# Shaping a nanobody against SdhE

A tyrosine lies in a helical stretch of the FAD assembly factor SdhE from Aliarcobacter cryaerophilus, in a region that mixes greasy side chains with acidic ones. This protein is our target, and the binder is a nanobody with antigen-binding loops CDR1, CDR2 and CDR3. Nothing here is measured: all structures and outcomes are computed.

Target: MIVLLKKKYDDLTYSERLFVNDIFENATKEDLEVLKNIYFIDMEDIKEIFLTSPYSDDKIFLEILKDYKCK

Starting nanobody: EVQLVESGGGLVQPGGSLRLSCAASGFAFAIYPMAWFRQAPGKEREGVSGIIAILGSTYYADSVKGRFTISSDNAKNTVYLQMNSLRPEDTAVYYCARSSSPDLDLLSPENMDYWGKGTLVTVSS

Here is the predicted structure of the unmutated complex.
């Protein structure tokens, strides 16, 4: 079970870290639409986890997130 | 490109066991539900098992409950089907498939958007 609400990267369980790592490494805009619209995952939570993760210098993923996290 | 590659099929005696693997690539593996299907000669493709890793959910056709176990290793982008207590009626080509959405029935082949090319399992004396 994956629970990302109001967490930072270091707060994640092993399974949750595997999940977000896969997202940060492989997800496209289409994949993020599935997370948002089908799984109802808040993209602000994804952004917070990303920014506190070892991936935080990946400007490509951060650019993808800008369109989904206007607030 | 999305690729699904099955392996682990073979010939086994009734009562035996096999473990199938499906190596996935070209997509964010953890997001999409995955399923196993099978097709015996002269029959329609039927759902065997499905998994939604993000939700921690697994599904099984009634005919395989208690004998087959679906699992995934997200570090290896691989789905497994452990098949125990095999019977001759389990003989089929087994296919790995990806669903487009967790909202769909994972045992229904029309809900899958990508398929592997299959691995043959033969259960015979």
């Amino acid at each position: 079970m994956i629970v990302l609400l109001k967490k930072k990267y270091d707060d994640l369980t092993y399974s949750e870290r595997l999940f977000v790592n896969d997202i940060f490494e492989n997800a496209t805009k289409e994949d993020l639409e599935v997370l948002k619209n089908i799984y109802f995952i808040d993209m602000e939570d994804i952004k917070e986890i990303f920014l506190t993760s070892p991936y935080s210098d990946d400007k490509i993923f951060l650019e993808i997130l800008k369109d989904y996290k206007c607030k | 490109e999305v690729q699904l590659v099955e392996s682990g099929g073979g010939l086994v005696q009734p009562g035996g066991s096999l473990r199938l693997s499906c190596a996935a690539s070209g997509f964010a593996f953890a997001i999409y539900p995955m399923a196993w299907f099978r097709q015996a000669p002269g029959k329609e493709r039927e759902g065997v098992s499905g998994i939604i890793a993000i939700l921690g959910s697994t599904y099984y056709a009634d005919s395989v409950k208690g004998r087959f176990t679906i699992s995934s290793d997200n570090a290896k982008n691989t789905v497994y089907l452990q098949m125990n207590s095999l019977r001759p009626e389990d003989t089929a080509v087994y296919y790995c498939a990806r669903s487009s959405s967790p909202d769909l029935d994972l045992l229904s082949p029309e809900n899958m958007d990508y398929w592997g090319k299959g691995t043959l399992v033969t259960v015979s004396s």

Numbering runs sequentially along each chain and follows no antibody scheme. Each design is made from, and compared with, the best one so far, called the parent sequence. The starting nanobody has no reliably modelled position on the target, so its residues have no assignable contacts.

## L55W

The first design replaces the binder's CDR2 leucine with a larger, aromatic tryptophan. L55W probably makes no difference to predicted binding. The complex remains uncertain, and the parent sequence stays.

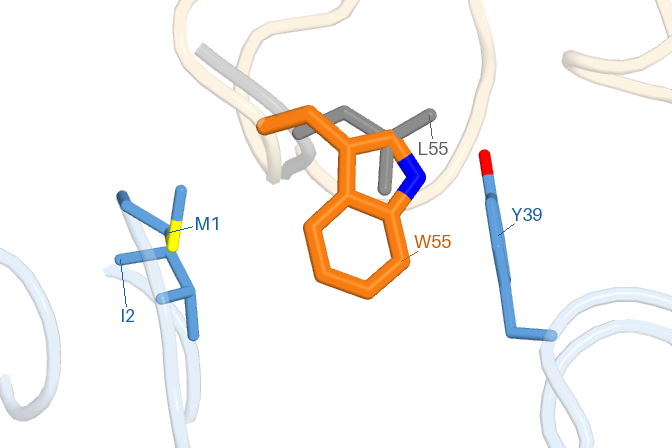
L55W near target M1, I2 and Y39, with the old side chain gray, the new one orange and target residues blue. In every panel, a dashed line is a polar contact in that particular model; the text counts only contacts that most of the models share.

## F27T

Consider F27T, which trades a CDR1 ring with no known partner for a small polar side chain. It tends to leave predicted binding alone. The nanobody still has no definite placement, and the change is dropped.

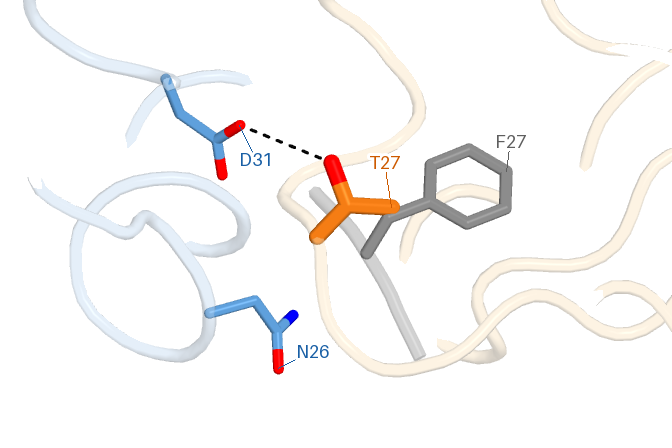
F27T with target N26 and D31.

## I31V/L55D

This design shortens I31 in CDR1 and puts a negative charge in CDR2. If I31V/L55D is introduced, binding is expected to stay about the same. No reliable contacts emerge, and neither change is kept.

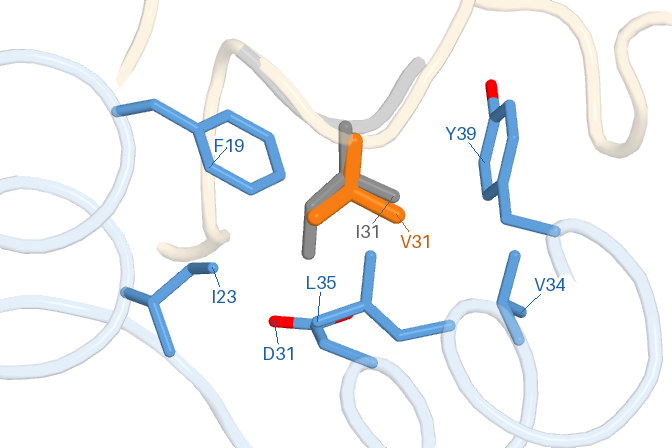
I31V with target F19, I23, D31, V34, L35 and Y39.

## A28N/I31V

Here the same valine accompanies a polar amide in place of CDR1's A28. Swap in A28N/I31V and the nanobody ends up a weaker predicted binder, so the pair is discarded. The previous design tolerates valine, which casts suspicion on asparagine, but no dependable structure supports that inference.

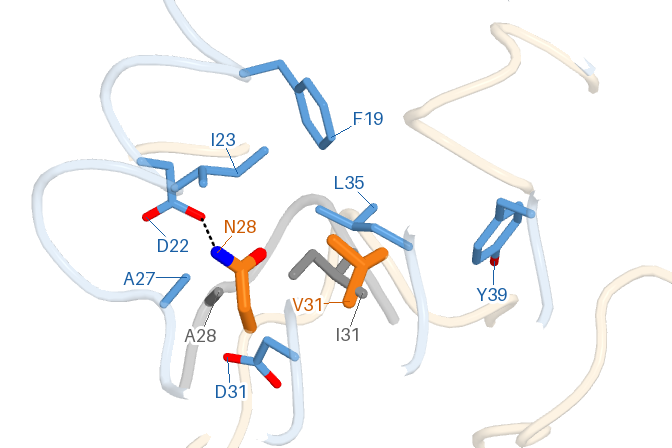
A28N/I31V with target F19, D22, I23, A27, D31, L35 and Y39.

## I54L

I54L moves the branch point of a CDR2 side chain without altering its size. The prediction is essentially no change from the parent sequence. This variant does settle into a defined position, with L54 against target I2, F19 and Y39. That nonpolar patch suits leucine, but without a gain the change is not kept.

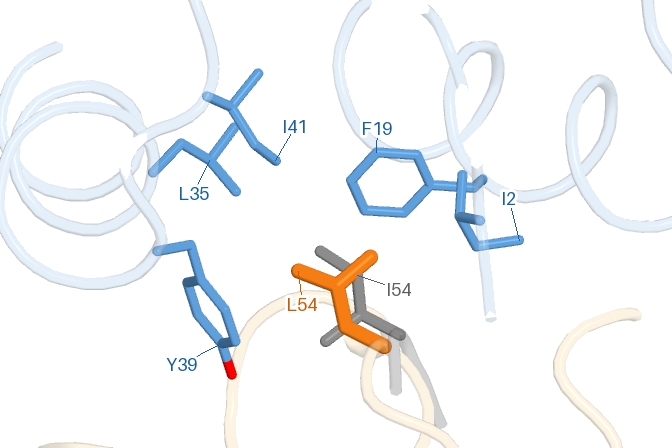
I54L with target I2, F19, L35, Y39 and I41.

## A30L

A30L enlarges a CDR1 alanine that has no established partner. It probably has no effect on predicted binding. The added nonpolar surface brings no reliable docking, and alanine stays.

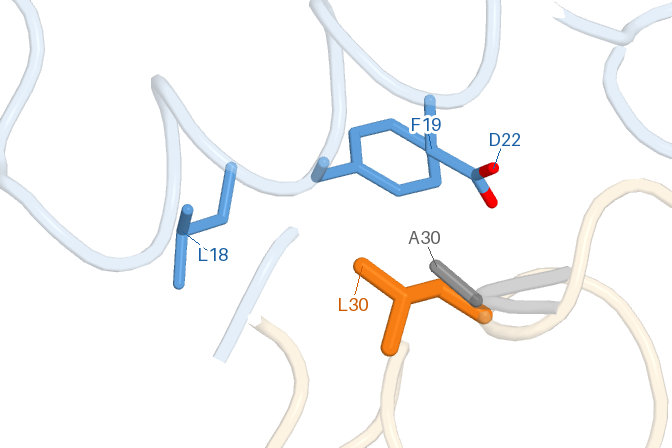
A30L with target L18, F19 and D22.

## Y32P/P102I

Consider Y32P/P102I, which adds a proline to CDR1 and removes one from CDR3. The pair tends to worsen predicted binding and is set aside. Proline restricts the backbone, so either loop might be reshaped, but the complex is too uncertain to tell.

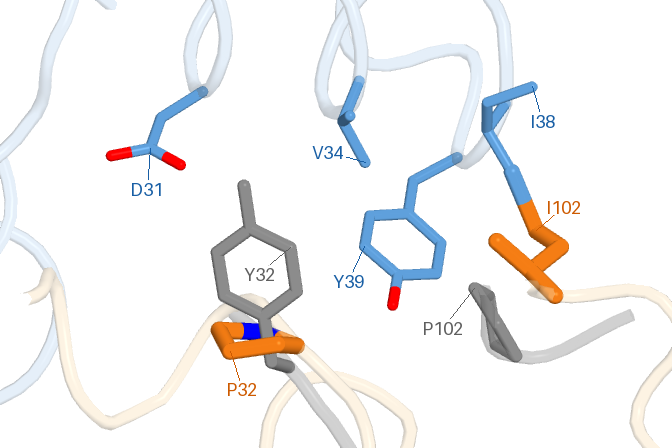
Y32P/P102I with target D31, V34, I38 and Y39.

## A28V

A28V gives the CDR1 alanine, so far without assignable contacts, a branched nonpolar side chain. If it is introduced, binding is predicted to improve, and this design becomes the parent sequence.

The nanobody now docks in a defined way, with V28 resting against target D22, I23, N26 and A27. Valine plausibly fills a shallow hollow that alanine cannot, meeting the nonpolar I23 and A27 and the carbon portions of their polar neighbours.

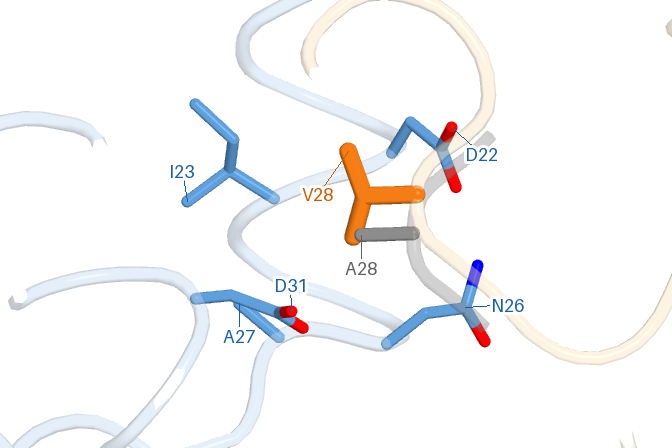
A28V with target D22, I23, N26, A27 and D31.

## I31L/L55F

Binder I31 lies against target F19, D31 and L35, and its backbone hydrogen-bonds to target Y39. Binder L55 also touches that tyrosine. Swap in I31L/L55F and the nanobody is expected to bind much like the parent sequence, which stays.

L31 keeps the old contacts and adds packing against Y39, while F55 reaches target M1 as well as Y39. Both positions remain hydrophobic, which may explain the tolerance. Touching more residues does not by itself make a better design.

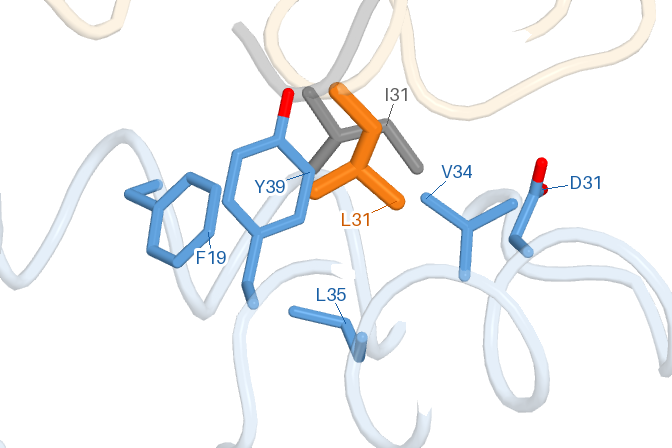
I31L with target F19, D31, V34, L35 and Y39.

## V28N/I31M

V28N/I31M alters both the valine beside target I23 and A27 and the isoleucine beside target F19 and L35. The prediction is a regression from the parent sequence, and the pair is dropped.

The defined docking disappears. Asparagine may be too polar for the hollow, or methionine too long and flexible for its place. Asparagine at 28 has now featured in both this setback and an earlier one, though never alone.

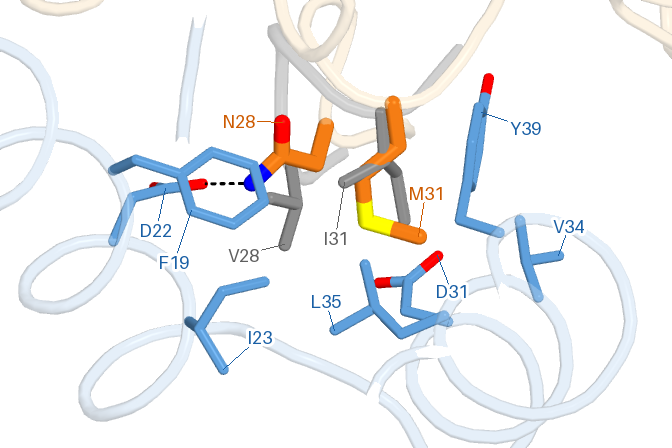
V28N/I31M with target F19, D22, I23, D31, V34, L35 and Y39.

## Y32K

Binder Y32 leans on target D31 and hydrogen-bonds to it. Y32K probably makes no difference to predicted binding. The lysine forms a salt bridge with the same aspartate, apparently exchanging one adequate partnership for another. Tyrosine is retained.

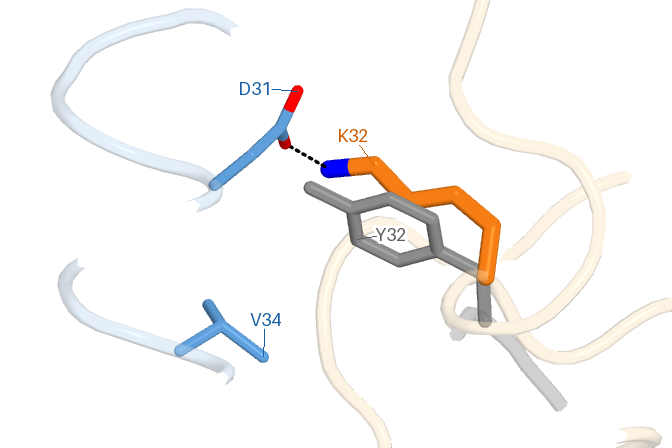
Y32K with target D31 and V34.

## Y32T/I52F

Consider Y32T/I52F, which shortens the binder's partner for target D31 and enlarges a CDR2 residue that touches target Y39. This pair worsens predicted binding greatly and is discarded.

No reliable complex remains. Threonine may fall short of an aspartate that tyrosine and lysine both reach, or phenylalanine may crowd Y39. The design cannot separate these possibilities.

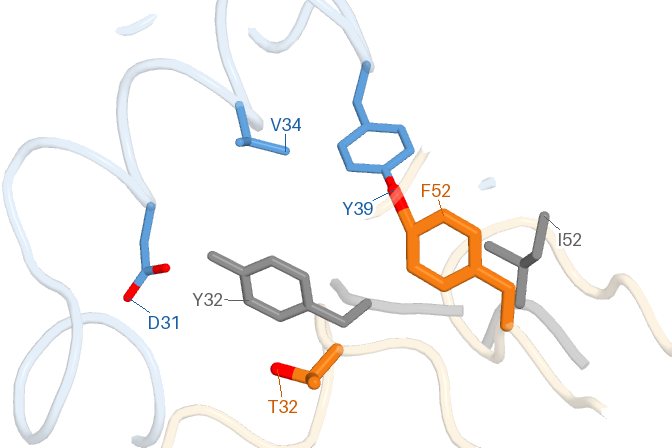
Y32T/I52F with target D31, V34 and Y39.

## V28D

V28D puts a carboxylate where valine meets target D22, I23, N26 and A27. If it is introduced, binding is predicted to weaken sharply, so valine stays.

The nanobody loses its defined position, and this time a single change is responsible. Aspartate would probably have to shed water beside nonpolar groups while facing the target's acidic D22 and D31. A preference for compact, nonpolar bulk here also fits the valine and asparagine designs.

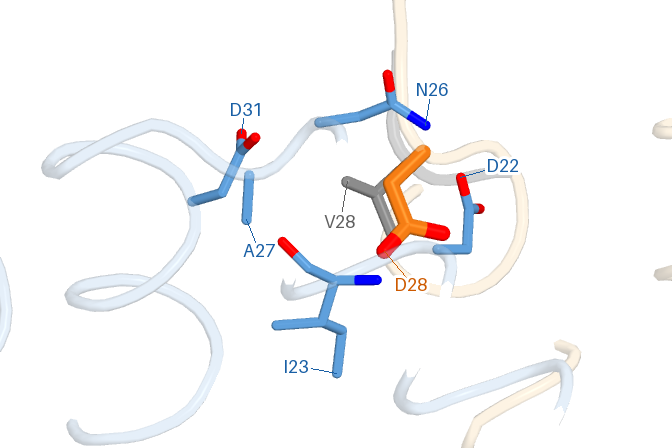
V28D with target D22, I23, N26, A27 and D31.

## F29L/L55W

Binder F29, in CDR1, hydrogen-bonds through its backbone to target D22, while L55 rests on target Y39. Swap in F29L/L55W and the nanobody ends up a stronger predicted binder. Both changes enter the parent sequence.

W55 lies against Y39, but L29 makes no lasting target contact and V28 loses its contact with D22. The contacts therefore do not explain the gain. Tryptophan may cover the tyrosine better, or leucine may let CDR1 relax. L55W alone was neutral in the starting nanobody, but that different background cannot settle the credit.

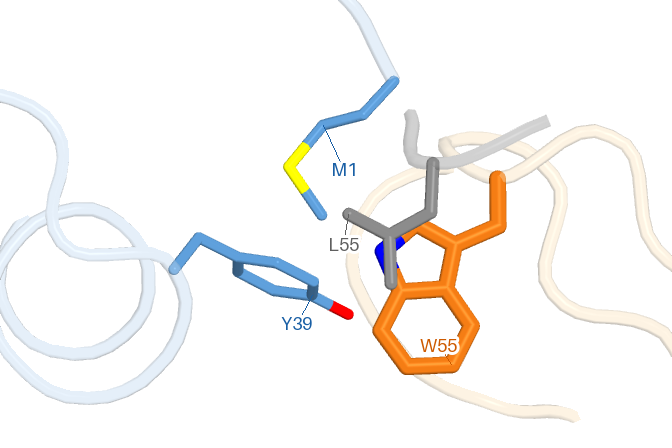
L55W with target M1 and Y39.

## F27I

F27I replaces a CDR1 ring that only grazes target D31. The prediction is a regression from the parent sequence, so phenylalanine stays.

Isoleucine grazes D31 too, while V28 regains target D22 and the backbone of binder I54 hydrogen-bonds to that of target I2. None of this accounts for a loss. The ring may support the loop's shape, a role that could have gone unnoticed when F27T was tried without a defined complex.

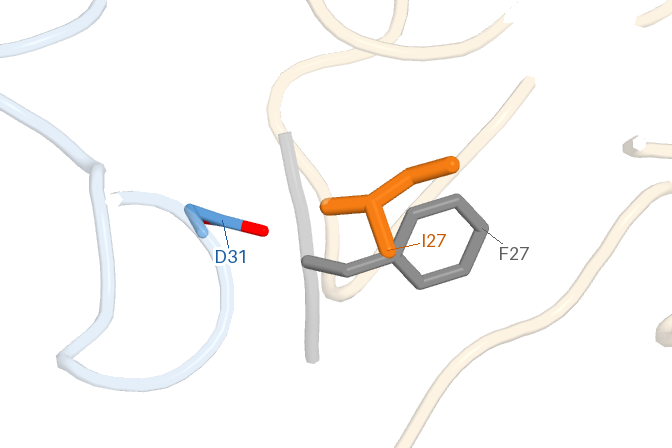
F27I with target D31.

## I31V/S100T

Binder I31 now contacts target F19, D31, V34 and L35, with its backbone bonded to target Y39. S100, in CDR3, has no consistent partner. I31V/S100T probably improves binding, by a large predicted margin, and becomes the parent sequence.

V31 preserves the isoleucine's contacts, and T100 brushes target V34 and I38. V28 again meets target D22, and the backbone bond between binder I54 and target I2 forms. Binder D113 also comes near target E30, an unfavorable pairing of like charges.

Trimming one side chain and extending another may seat the loops more snugly. Neither change can claim the gain alone, and I31V brought no improvement in its earlier pairings.

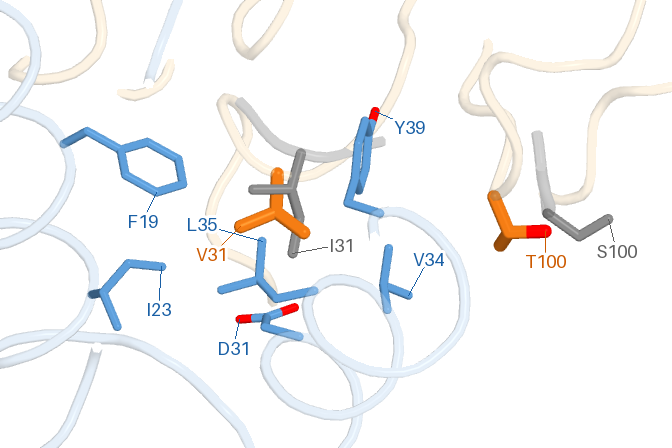
I31V/S100T with target F19, I23, D31, V34, L35 and Y39.

## S57I/T58I

Consider S57I/T58I, which makes hydrophobic a pair of CDR2 residues that have no stable target contact. It tends to leave predicted binding alone. Neither isoleucine engages the target, so the added surface seems to have nothing to bury against. The parent sequence stays.

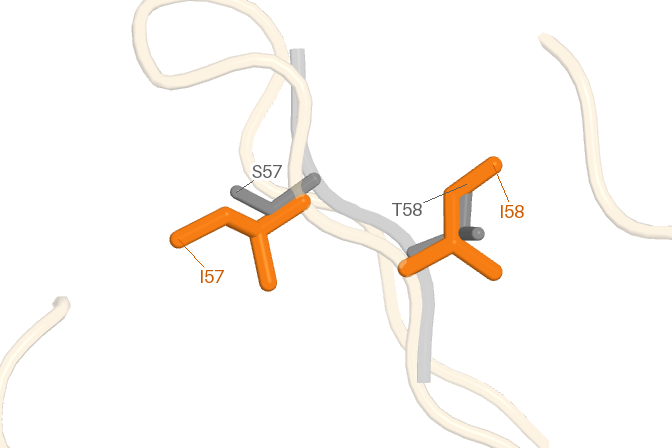
S57I/T58I, with no target residue close enough to be drawn.

## Y32N/W55V

Binder Y32 hydrogen-bonds to both the side chain and the backbone of target D31, and lies against D31 and V34. Binder W55 covers target Y39. If Y32N/W55V is introduced, binding is predicted to weaken greatly, and the pair is rejected.

The complex is no longer reliably placed. Asparagine may be too short to replace tyrosine, echoing the threonine design, and valine offers Y39 much less surface. Either could contribute.

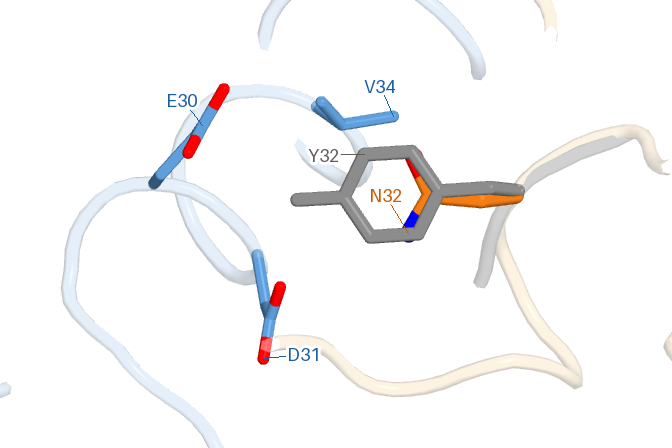
Y32N laid onto the parent sequence's modelled complex, with target E30, D31 and V34.

## What the target asks of a binder

The best design is A28V/F29L/I31V/L55W/S100T. It has a confidently modelled interface and is predicted to bind far better than the starting nanobody.

Final nanobody: EVQLVESGGGLVQPGGSLRLSCAASGFVLAVYPMAWFRQAPGKEREGVSGIIAIWGSTYYADSVKGRFTISSDNAKNTVYLQMNSLRPEDTAVYYCARSTSPDLDLLSPENMDYWGKGTLVTVSS

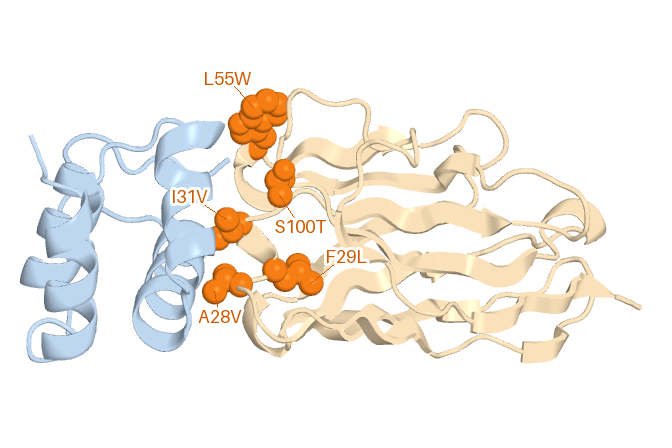
The whole final complex, with the target pale blue, the binder pale orange and side chains that differ from the start as orange spheres.

The predictions favor a binder that covers the target's nonpolar helical surface and meets its acidic residues with hydrogen-bond donors or positive charges. CDR1 supplies much of this. The clearest preference is for valine at binder position 28, against target I23 and A27, with its backbone bonded to target D31. Position 31 suits a branched hydrophobic residue against target F19, V34 and L35, with binder A30 also touching F19. Position 32 appears to need a long donor for target D31, such as tyrosine or lysine.

Target Y39 gathers all the loops: it bonds to the backbone of binder V31 and is flanked by I54, W55 and P102. Hydrophobic side chains suit positions 54 and 55, and the I54 backbone pairs with target I2. Binder R98 forms a salt bridge with target E30, though the nearby like charge of binder D113 remains untested. L29 and T100 belong to favored pairs, with their individual contributions unresolved.

The predictions argue most firmly against aspartate at binder position 28, and also against replacing F27 with isoleucine. On the weaker evidence of paired changes, they disfavor asparagine at 28, short residues at 32, a ring at 52 and shrinking W55 to valine. Hydrophobic bulk at 57 and 58, out of the target's reach, brings no predicted benefit.